# A nanobody against a Thermococci restriction endonuclease

The target, a restriction endonuclease from Thermococci or possibly one domain of it: MASRSTMVYKALDLGPSLYKPFFDYMHRELKSAENRMLFSRVIEKLFPQQFKMSDVDSVLFKIERNKFGNVIDEKPIAFFELKRKSWRVAERAWANGEIEVNGKQFMRLRRLAKMFNVPYYYFMQVGNYFVVFNVLSVDPSFEVRHENDARDLYAVIPKEEVIVARSVEDLRTDLRILLEKGGL

The starting nanobody: DVQLVESGGGLVQPGGSLRLSCAASGRTFDRYIMGWFRQAPGKEREFVVAIGLLGKTYDAVSLEGRFTISRDNAKNTVYLQINSLRPEDTAVYYCASIFVLNRLNISDPSEYDYWGQGTLVTVSS

This is the structural model for those sequences.
Amino acid sequence: MASRSTMVYKALDLGPSLYKPFFDYMHRELKSAENRMLFSRVIEKLFPQQFKMSDVDSVLFKIERNKFGNVIDEKPIAFFELKRKSWRVAERAWANGEIEVNGKQFMRLRRLAKMFNVPYYYFMQVGNYFVVFNVLSVDPSFEVRHENDARDLYAVIPKEEVIVARSVEDLRTDLRILLEKGGL
Amino acid sequence: DVQLVESGGGLVQPGGSLRLSCAASGRTFDRYIMGWFRQAPGKEREFVVAIGLLGKTYDAVSLEGRFTISRDNAKNTVYLQINSLRPEDTAVYYCASIFVLNRLNISDPSEYDYWGQGTLVTVSS
């Protein structure tokens, strides 16, 4: 029986020899992060509580070429956020027909999508399911929760407004529709 | 590709009821928000009602609850029940669909990807 990591692995066309190095690269060691992550740490350390650095996991560009094959333009046409949640974390909201994501992050992603006027797709693996939504195409409610003297903001999204892919095959079909029809 | 075919239009008397159907062909019906629009002669196409993937409905504010949408994913079919018909309901009724991830303004016909040919509803005076 294939594991959840193996299923995601096949869906992303990643071979076993690349799986661990790929995720180790994503968590980059300090000395290997000197270009991008060092800058983020410096800004946040020099200006504590004033600024927040955030990454965009992926940007899809549409490439325009002239009749000789030379690139003459590249336009960003979509942003992507990639998440994984354990079923244990997600199950309560799931039972209520809902998806929960970090509320402050959601608001930042939506702001970026509006500024660039492009979709921002949120891809989330929840147990054996793949959840996909566009931050511009959902109408969440927001909840503040108190946990261990901290206040956390959550964006609560009805399953009505997301795609739930129940297999890798379903996800592949949904991605094809997205890439062919959604202005991509 | 999705193809949509409406049926059930016809002539009815004021105060009557009519049920329209929209049969969808193609795959992935359960990924699409389904909507009904109507267009009276000389008027712009107007939003009537839509239904989400799991049955949530979105109604035009002005229609007083006389229009009820439902979907049957097993049959790839959407229904529009029109009650208490009035002469001003006379229009060509169109079924339309939009991929759930592309929805920004559910009442905007320019966002819908696929359209049926329409079915005429006439309410005699």
């Amino acid at each position: 029986m294939a594991s959840r990591s193996t299923m995601v692995y096949k869906a992303l066309d990643l071979g076993p020899s690349l799986y661990k190095p790929f995720f180790d690269y994503m968590h980059r060691e300090l000395k290997s992060a000197e270009n991008r992550m060092l800058f983020s740490r410096v800004i946040e350390k020099l200006f504590p509580q004033q600024f927040k650095m955030s990454d965009v996991d992926s940007v899809l560009f549409k490439i325009e070429r002239n009749k000789f094959g030379n690139v003459i333009d590249e336009k960003p046409i979509a942003f992507f956020e990639l998440k994984r949640k354990s079923w244990r974390v997600a199950e309560r909201a799931w039972a209520n027909g809902e998806i929960e994501v970090n509320g402050k992050q959601f608001m930042r992603l939506r702001r970026l999508a509006k500024m660039f006027n492009v979709p921002y797709y949120y891809f989330m693996q929840v147990g054996n399911y793949f959840v996909v939504f566009n931050v511009l195409s959902v109408d969440p409610s927001f909840e503040v929760r108190h946990e261990n003297d901290a206040r956390d903001l959550y964006a609560v999204i009805p399953k009505e407004e997301v795609i739930v892919a129940r297999s890798v095959e379903d996800l592949r079909t949904d991605l094809r529709i997205l890439l062919e029809k959604g202005g991509l | 590709d999705v193809q949509l075919v409406e049926s059930g239009g016809g002539l009815v008397q004021p105060g009557g009821s009519l049920r329209l159907s929209c049969a969808a062909s193609g795959r992935t019906f359960d990924r699409y928000i389904m909507g009904w629009f109507r267009q009276a002669p000389g008027k712009e196409r107007e939003f009537v009602v839509a239904i989400g993937l799991l049955g949530k409905t979105y109604d035009a504010v002005s229609l007083e609850g006389r229009f009820t949408i439902s979907r049957d994913n097993a049959k790839n079919t959407v229904y529009l029940q029109i009650n208490s018909l009035r002469p001003e309901d006379t229009a060509v009724y169109y079924c339309a669909s939009i991929f759930v991830l592309n929805r920004l303004n559910i009442s905007d016909p320019s966002e819908y990807d696929y359209w049926g040919q329409g079915t005429l509803v006439t309410v005699s005076s």

Residues are numbered sequentially along each chain, without an antibody numbering scheme. The complexes described here are computer models, and every binding outcome is a prediction drawn from them.

At the start, the binder's CDR1 reaches a target helix carrying D174, I177, L178 and K181, with binder R31 forming a salt bridge to D174. CDR2 meets an acidic edge at target E160 and E161, largely through backbone hydrogen bonds to E160. CDR3 covers a hydrophobic patch of target Y121, V132, F133 and I163, then runs along the target loop from L136 to D139.

Each design applies a few swaps to the working design, the best one so far, and is compared with it.

## The acidic edge and the hydrophobic patch

Swapping in L53V and L54F is predicted to be harmful. Both CDR2 positions keep their backbone hydrogen bonds to target E160, and F54 lies against target K159 and E160 as leucine does. The contacts do not explain the loss, and the starting nanobody remains the working design.

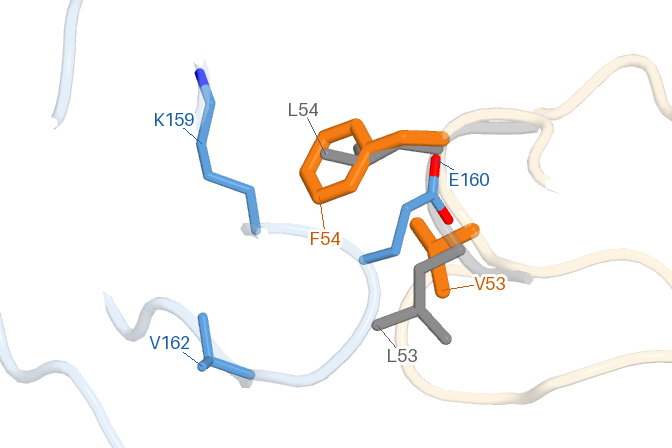
Binder swaps L53V and L54F beside target K159, E160 and V162, with old side chains in gray, new ones in orange and target residues in blue. Here and below, any dashes link polar atoms that lie close in one sampled model; the text goes by what most predictions agree on, which may be fewer bonds.

The CDR3 pair V100I and R103K is predicted to be helpful. Isoleucine keeps valine's branched shape and its contacts with target E161 and I163, while extending to V162. K103 retains the hydrogen bonds to target S137 but lacks arginine's salt bridge to D139. A fuller fit at position 100 may outweigh that loss, although the swaps are not tested separately. Both enter the working design.

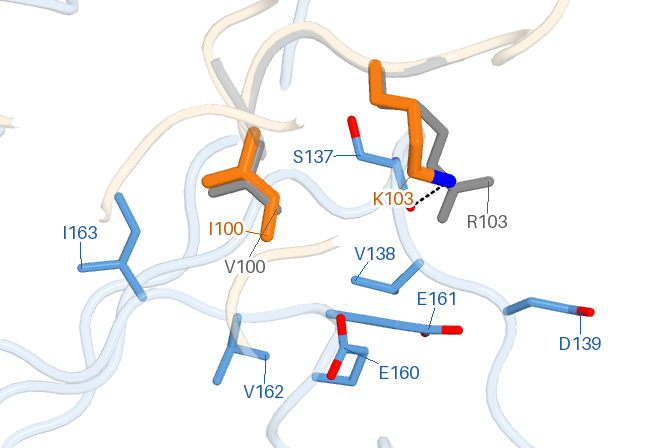
V100I and R103K near target S137, D139 and E161 to I163.

Together, Y32L, L54F and F99L are predicted to be very harmful, and the model can no longer place the binder reliably. In the working design, Y32 only grazes target I177, whereas F99 sits against I163, I177 and L178. Leucine may cover too little of that hydrophobic surface. L54F also recurs from the first design, so the blame cannot be assigned.

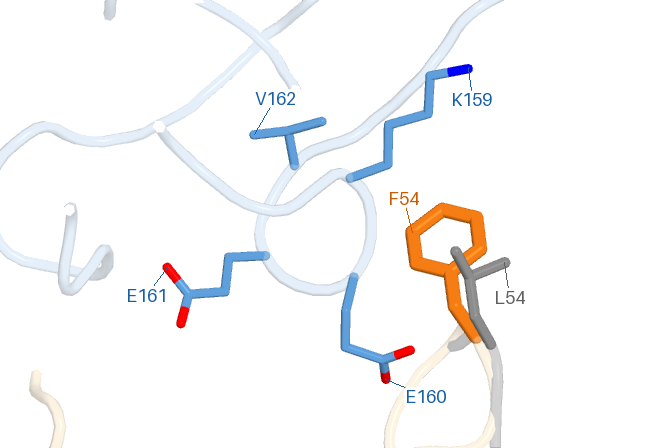
L54F, overlaid on the earlier pose, beside target K159 to V162.

The next design combines Y32Q, G55K and L101S, which is predicted to be strongly harmful and leaves the binding position uncertain. Binder L101 normally nestles among target Y121, V132, F133 and I163, with its backbone hydrogen-bonded to N134 and S137. A small, polar serine would leave much of this patch uncovered. Replacing the flexible G55 near target E160 could also strain CDR2.

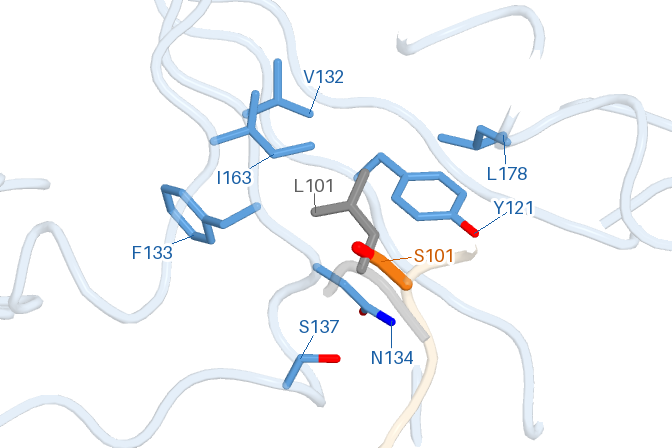
L101S, superimposed on the earlier pose, among target Y121, V132, F133 and I163.

## The S137 loop and the D174 to K181 helix

L53S, I98L, K103R and E111S are predicted to be harmful as a set. Arginine restores the salt bridge to target D139, and binder R31 regains a hydrogen bond to the backbone of target V164, but binder D113 loses its salt bridge to target K181. S53 keeps the backbone bond to target E160, while positions 98 and 111 have no lasting target contact before or after. Recovering an attractive charge pair does not guarantee a better design.

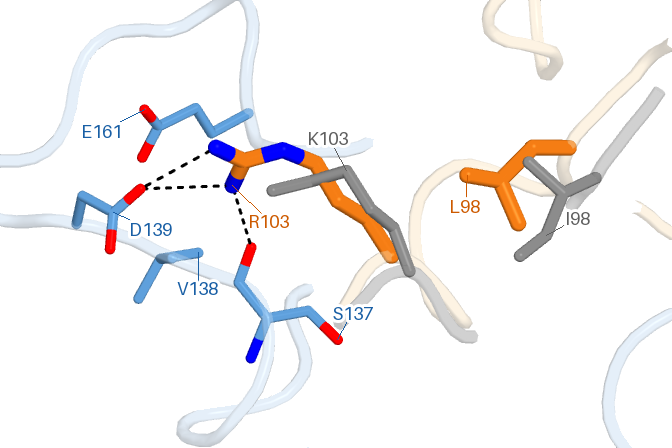
K103R and I98L with target S137, V138, D139 and E161.

A large harmful effect is predicted for R31H, I100L and D113N, with no dependable arrangement of the complex. These swaps remove charged partners for both target D174 and K181, since histidine is mostly neutral and asparagine is uncharged. Leucine also shifts the branch point of the side chain facing target E161 to I163. Any of these could contribute.

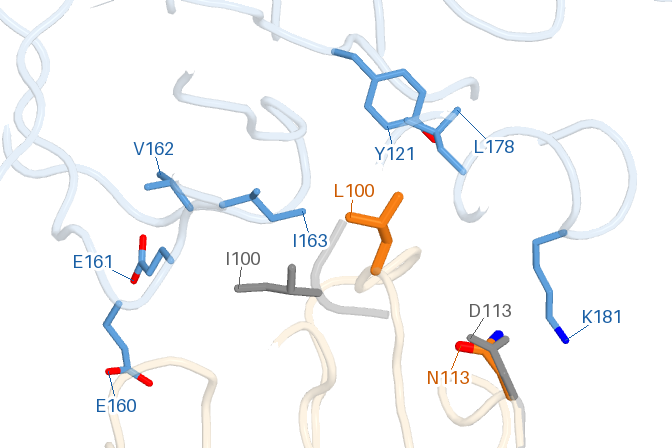
I100L and D113N, set onto the earlier pose, near target E160 to I163 and K181.

Introducing K56R, F99W and Y114N is predicted to be helpful. Where K56 simply rests against target E160, R56 adds a backbone hydrogen bond to it and a salt bridge to E161. W99 keeps target I177 and L178, gives up I163, and spreads its larger ring to Y121 and K181. N114 loses tyrosine's faint contact with K181.

Nearby, binder Y32 settles against target K181, while binder R31 and D113 pack less closely with their charged partners. Charge pairing at the acidic edge and broader coverage of the helix are both plausible sources of the gain. All three swaps are carried forward.

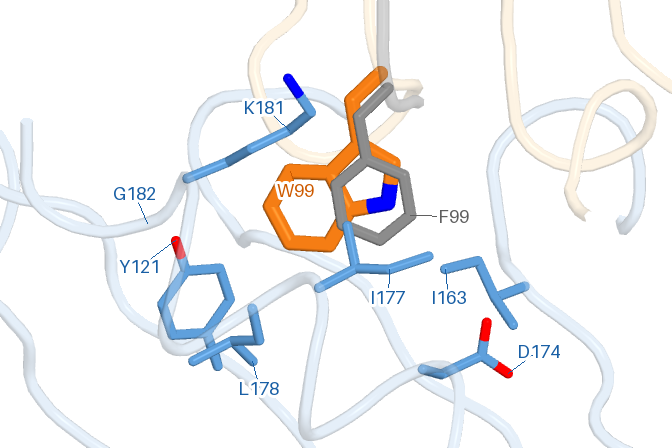
F99W among target Y121, I163, I177, L178 and K181.

## Around target E161, I163 and L136

G52W with L104R is predicted to be harmless, leaving the design about level. Tryptophan lies across target E160 and E161, where glycine hardly reaches E160, and binder R56 gains contact with E161. R104 rests on target L136 as leucine does, presumably through its aliphatic stem. However, binder L53 loses its hydrogen bond to target E160, and binder K103 loses its bond to the backbone of target S137. Gains and losses may cancel, and the pair is not adopted.

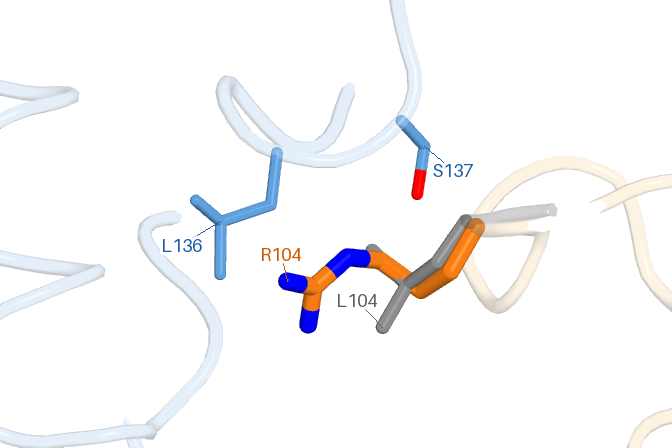
L104R beside target L136 and S137.

For L54H and I100E, the effect is predicted to be severely harmful, and the binder's placement becomes unreliable. I100 sits against target E161 and I163, so glutamate would put a negative charge beside an acid and a hydrophobic side chain. That mismatch is a likely cause, though H54 also alters the contact with target K159 and E160.

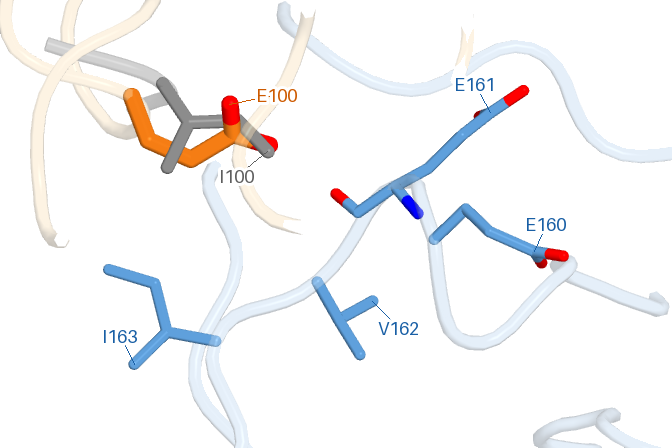
I100E facing target E160, E161, V162 and I163.

The combination of R31A, Y58E and I100M is also predicted to be very harmful, with no clear binding position. Alanine cannot replace arginine's salt bridge to target D174 and is probably too short to cover I163. E58 brings another acid near target E160, which tyrosine only brushes. Methionine stays hydrophobic but lacks isoleucine's compact, branched shape.

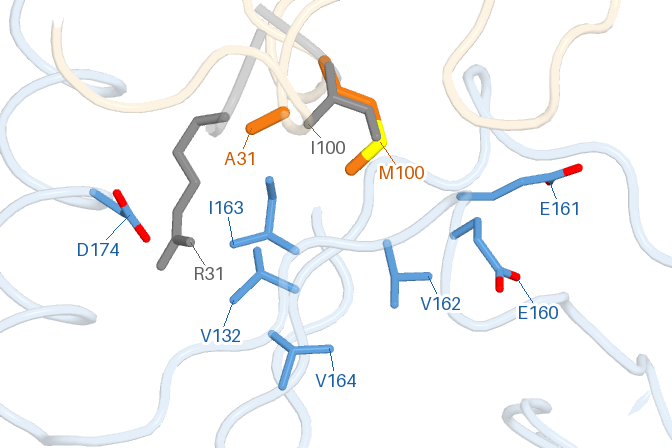
I100M and R31A near target E161, I163 and D174.

W99L and N102L are predicted to be highly harmful, and the modeled complex loses its definition. W99 spans target Y121, I177, L178 and K181, while N102 makes only glancing contact with Y121, S137 and K181. Both designs with leucine at 99 fare badly, suggesting a need for a broad ring, although neither isolates that swap.

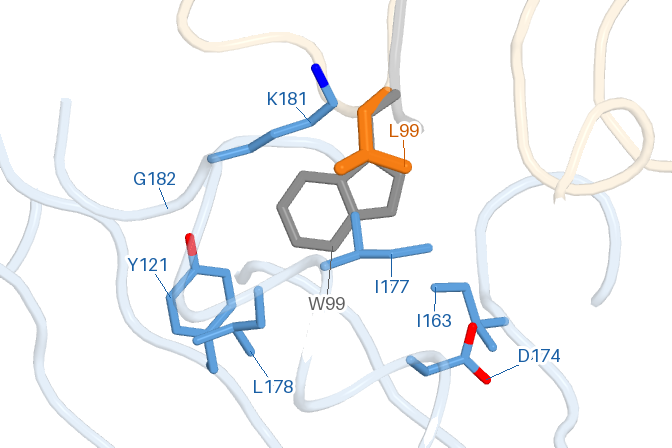
W99L, placed on the earlier pose, with target Y121, I177, L178 and K181.

G52W and L104R return alongside I98L and I106V, and this set is predicted to be helpful. As before, W52 covers target E160 and E161, R104 stays on target L136, binder R56 gains contact with E161, and binder L53 loses its hydrogen bond. This time, binder K103 keeps its bond to the backbone of target S137.

Because the pair alone makes no real difference, the gain appears to depend on I98L, I106V or both. Neither has a stable target contact, so they may act by adjusting the shape of CDR3. All four swaps join the working design.

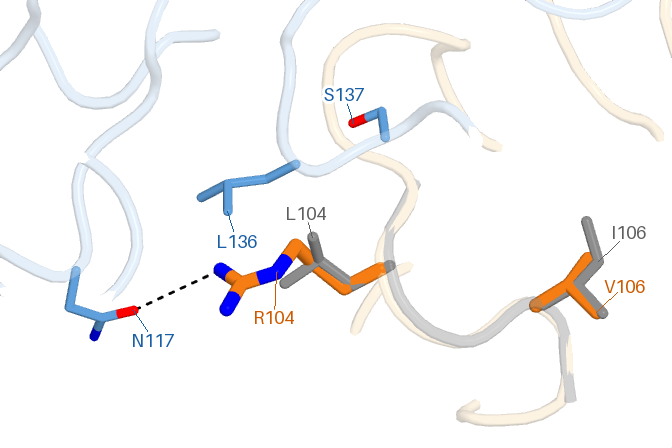
L104R and I106V with target N117, L136 and S137.

## CDR1 and its neighboring loops

The design with R31A, G55Y and R104T is predicted to suffer a large harmful effect, and its orientation on the target is unresolved. Alanine again removes the partner for target D174. Tyrosine may distort the backbone where G55 hydrogen-bonds to target E160, and threonine offers a shorter reach toward target L136.

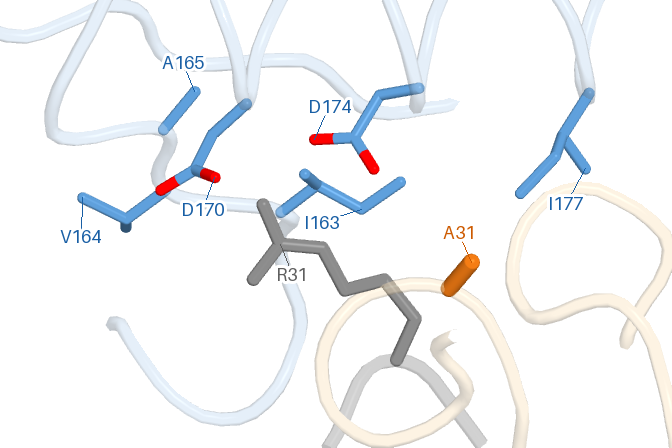
R31A near target I163, D174 and I177.

Making W52G, L53K and W99F is predicted to be harmful. G52 gives up the ring over target E160 and E161. F99 regains target I163 and keeps I177 and L178, but loses tryptophan's contacts with K181 and G182. Binder R56 and I100 no longer pack against target E161, and the salt bridge from binder D113 to target K181 disappears.

There are gains too: K53 hydrogen-bonds to target E160 and the backbone of V162, both of which leucine only skims. These apparently do not make up for removing the tryptophans.

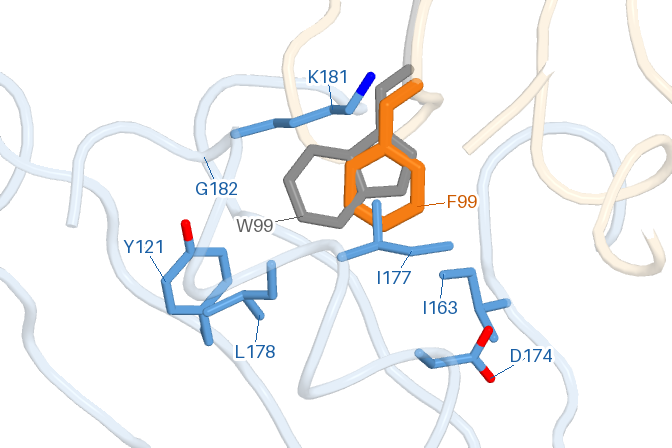
W99F against target I163, I177, L178, K181 and G182.

R31Q, L53I, R104K and D113E are collectively predicted to be harmful. Q31 keeps target I163 but replaces the salt bridge to D174 with a hydrogen bond. K104 leaves target L136 and only brushes N117. I53 moves closer to target E160, and E113 preserves the salt bridge to target K181. The changes at 31 and 104 are the likelier costs. Still, the complex stays well defined, perhaps because glutamine preserves part of arginine's role.

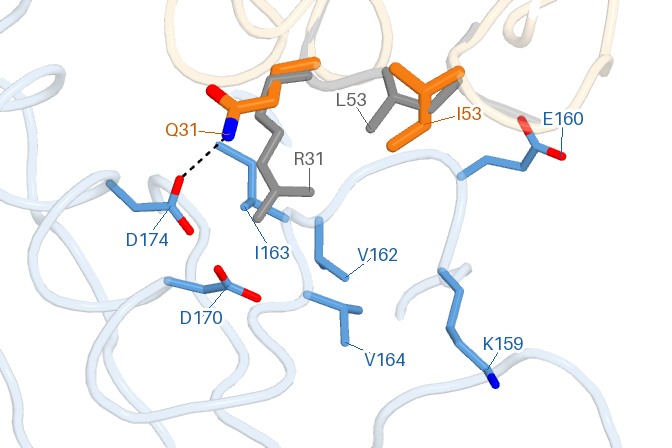
R31Q and L53I with target E160, I163 and D174.

With T28N, R31N, G55P and D113P, the result is predicted to be very harmful, and no reliable complex emerges. T28 normally rests on target I177, and the swaps at 31 and 113 remove the charges that pair with target D174 and K181. Proline also stiffens the backbone and lacks an amide hydrogen, which could break position 55's bond to target E160.

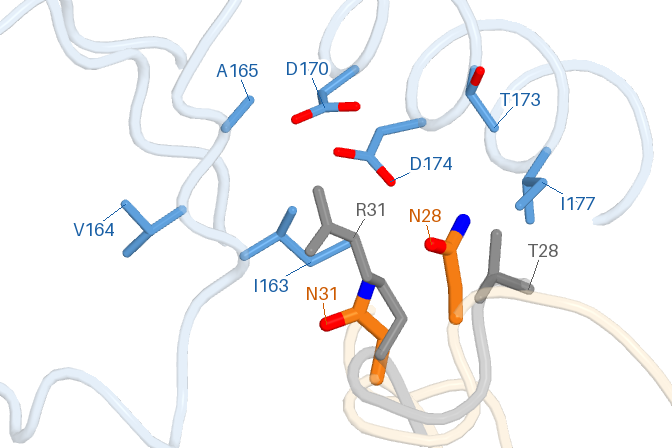
R31N and T28N near target I163, D174 and I177.

L53N, L54R, L101Q and K103T are predicted to be strongly harmful, again leaving the binder without a well-supported position. Glutamine puts a polar group into the hydrophobic patch that L101 fills. Threonine cannot reproduce the salt bridge that K103 by now makes with target D139. R54 would sit near target K159 as well as E160, so its charge is not an obvious match. The effects cannot be separated.

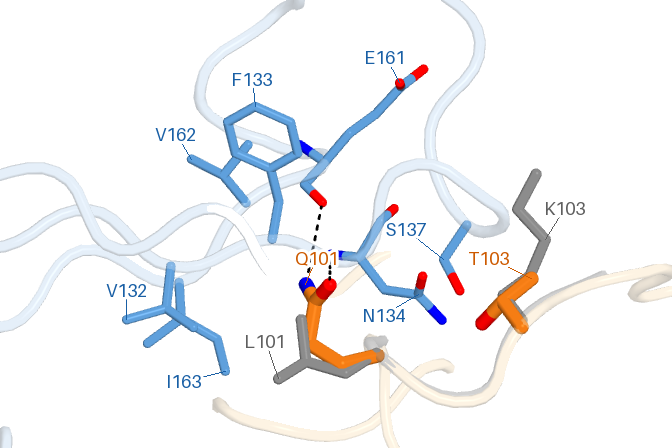
L101Q and K103T near target V132, F133, S137 and I163.

## What this target wants from a binder

The best design overall carries G52W, K56R, I98L, F99W, V100I, R103K, L104R, I106V and Y114N. It has a confidently modeled interface and is predicted to bind far better than the starting nanobody.

Its sequence: DVQLVESGGGLVQPGGSLRLSCAASGRTFDRYIMGWFRQAPGKEREFVVAIWLLGRTYDAVSLEGRFTISRDNAKNTVYLQINSLRPEDTAVYYCASLWILNKRNVSDPSEYDNWGQGTLVTVSS

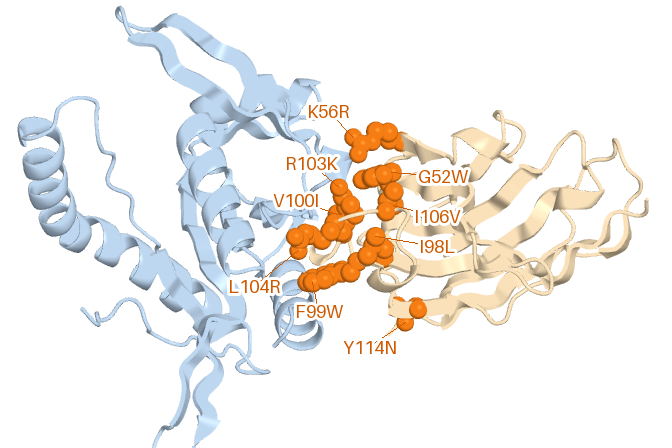
The final complex, with the target in pale blue, the binder in pale orange and side chains that differ from the start as orange spheres.

Every design changes several residues, so these preferences are inferences. The predictions favor a hydrophobic CDR3 center: tryptophan at binder position 99 against the target's I177 to K181 stretch, isoleucine at 100 against target E161 and I163, and leucine at 101 in the patch around target V132 and F133.

Around that center, they favor complementary charges: binder R31 with target D174, R56 with target E161, K103 with target D139, and D113 with target K181. In CDR2, they favor keeping L54 and G55, whose backbones bond to target E160. Binder W52 over the acidic edge and R104 on target L136 are predicted to help in the company of L98 and V106, so CDR3 residues away from the target deserve attention too.

The predictions weigh against designs that shrink the ring at 99, make 100 or 101 polar, remove arginine at 31, replace glycine at 55, or bring acidic side chains toward target E160 and E161.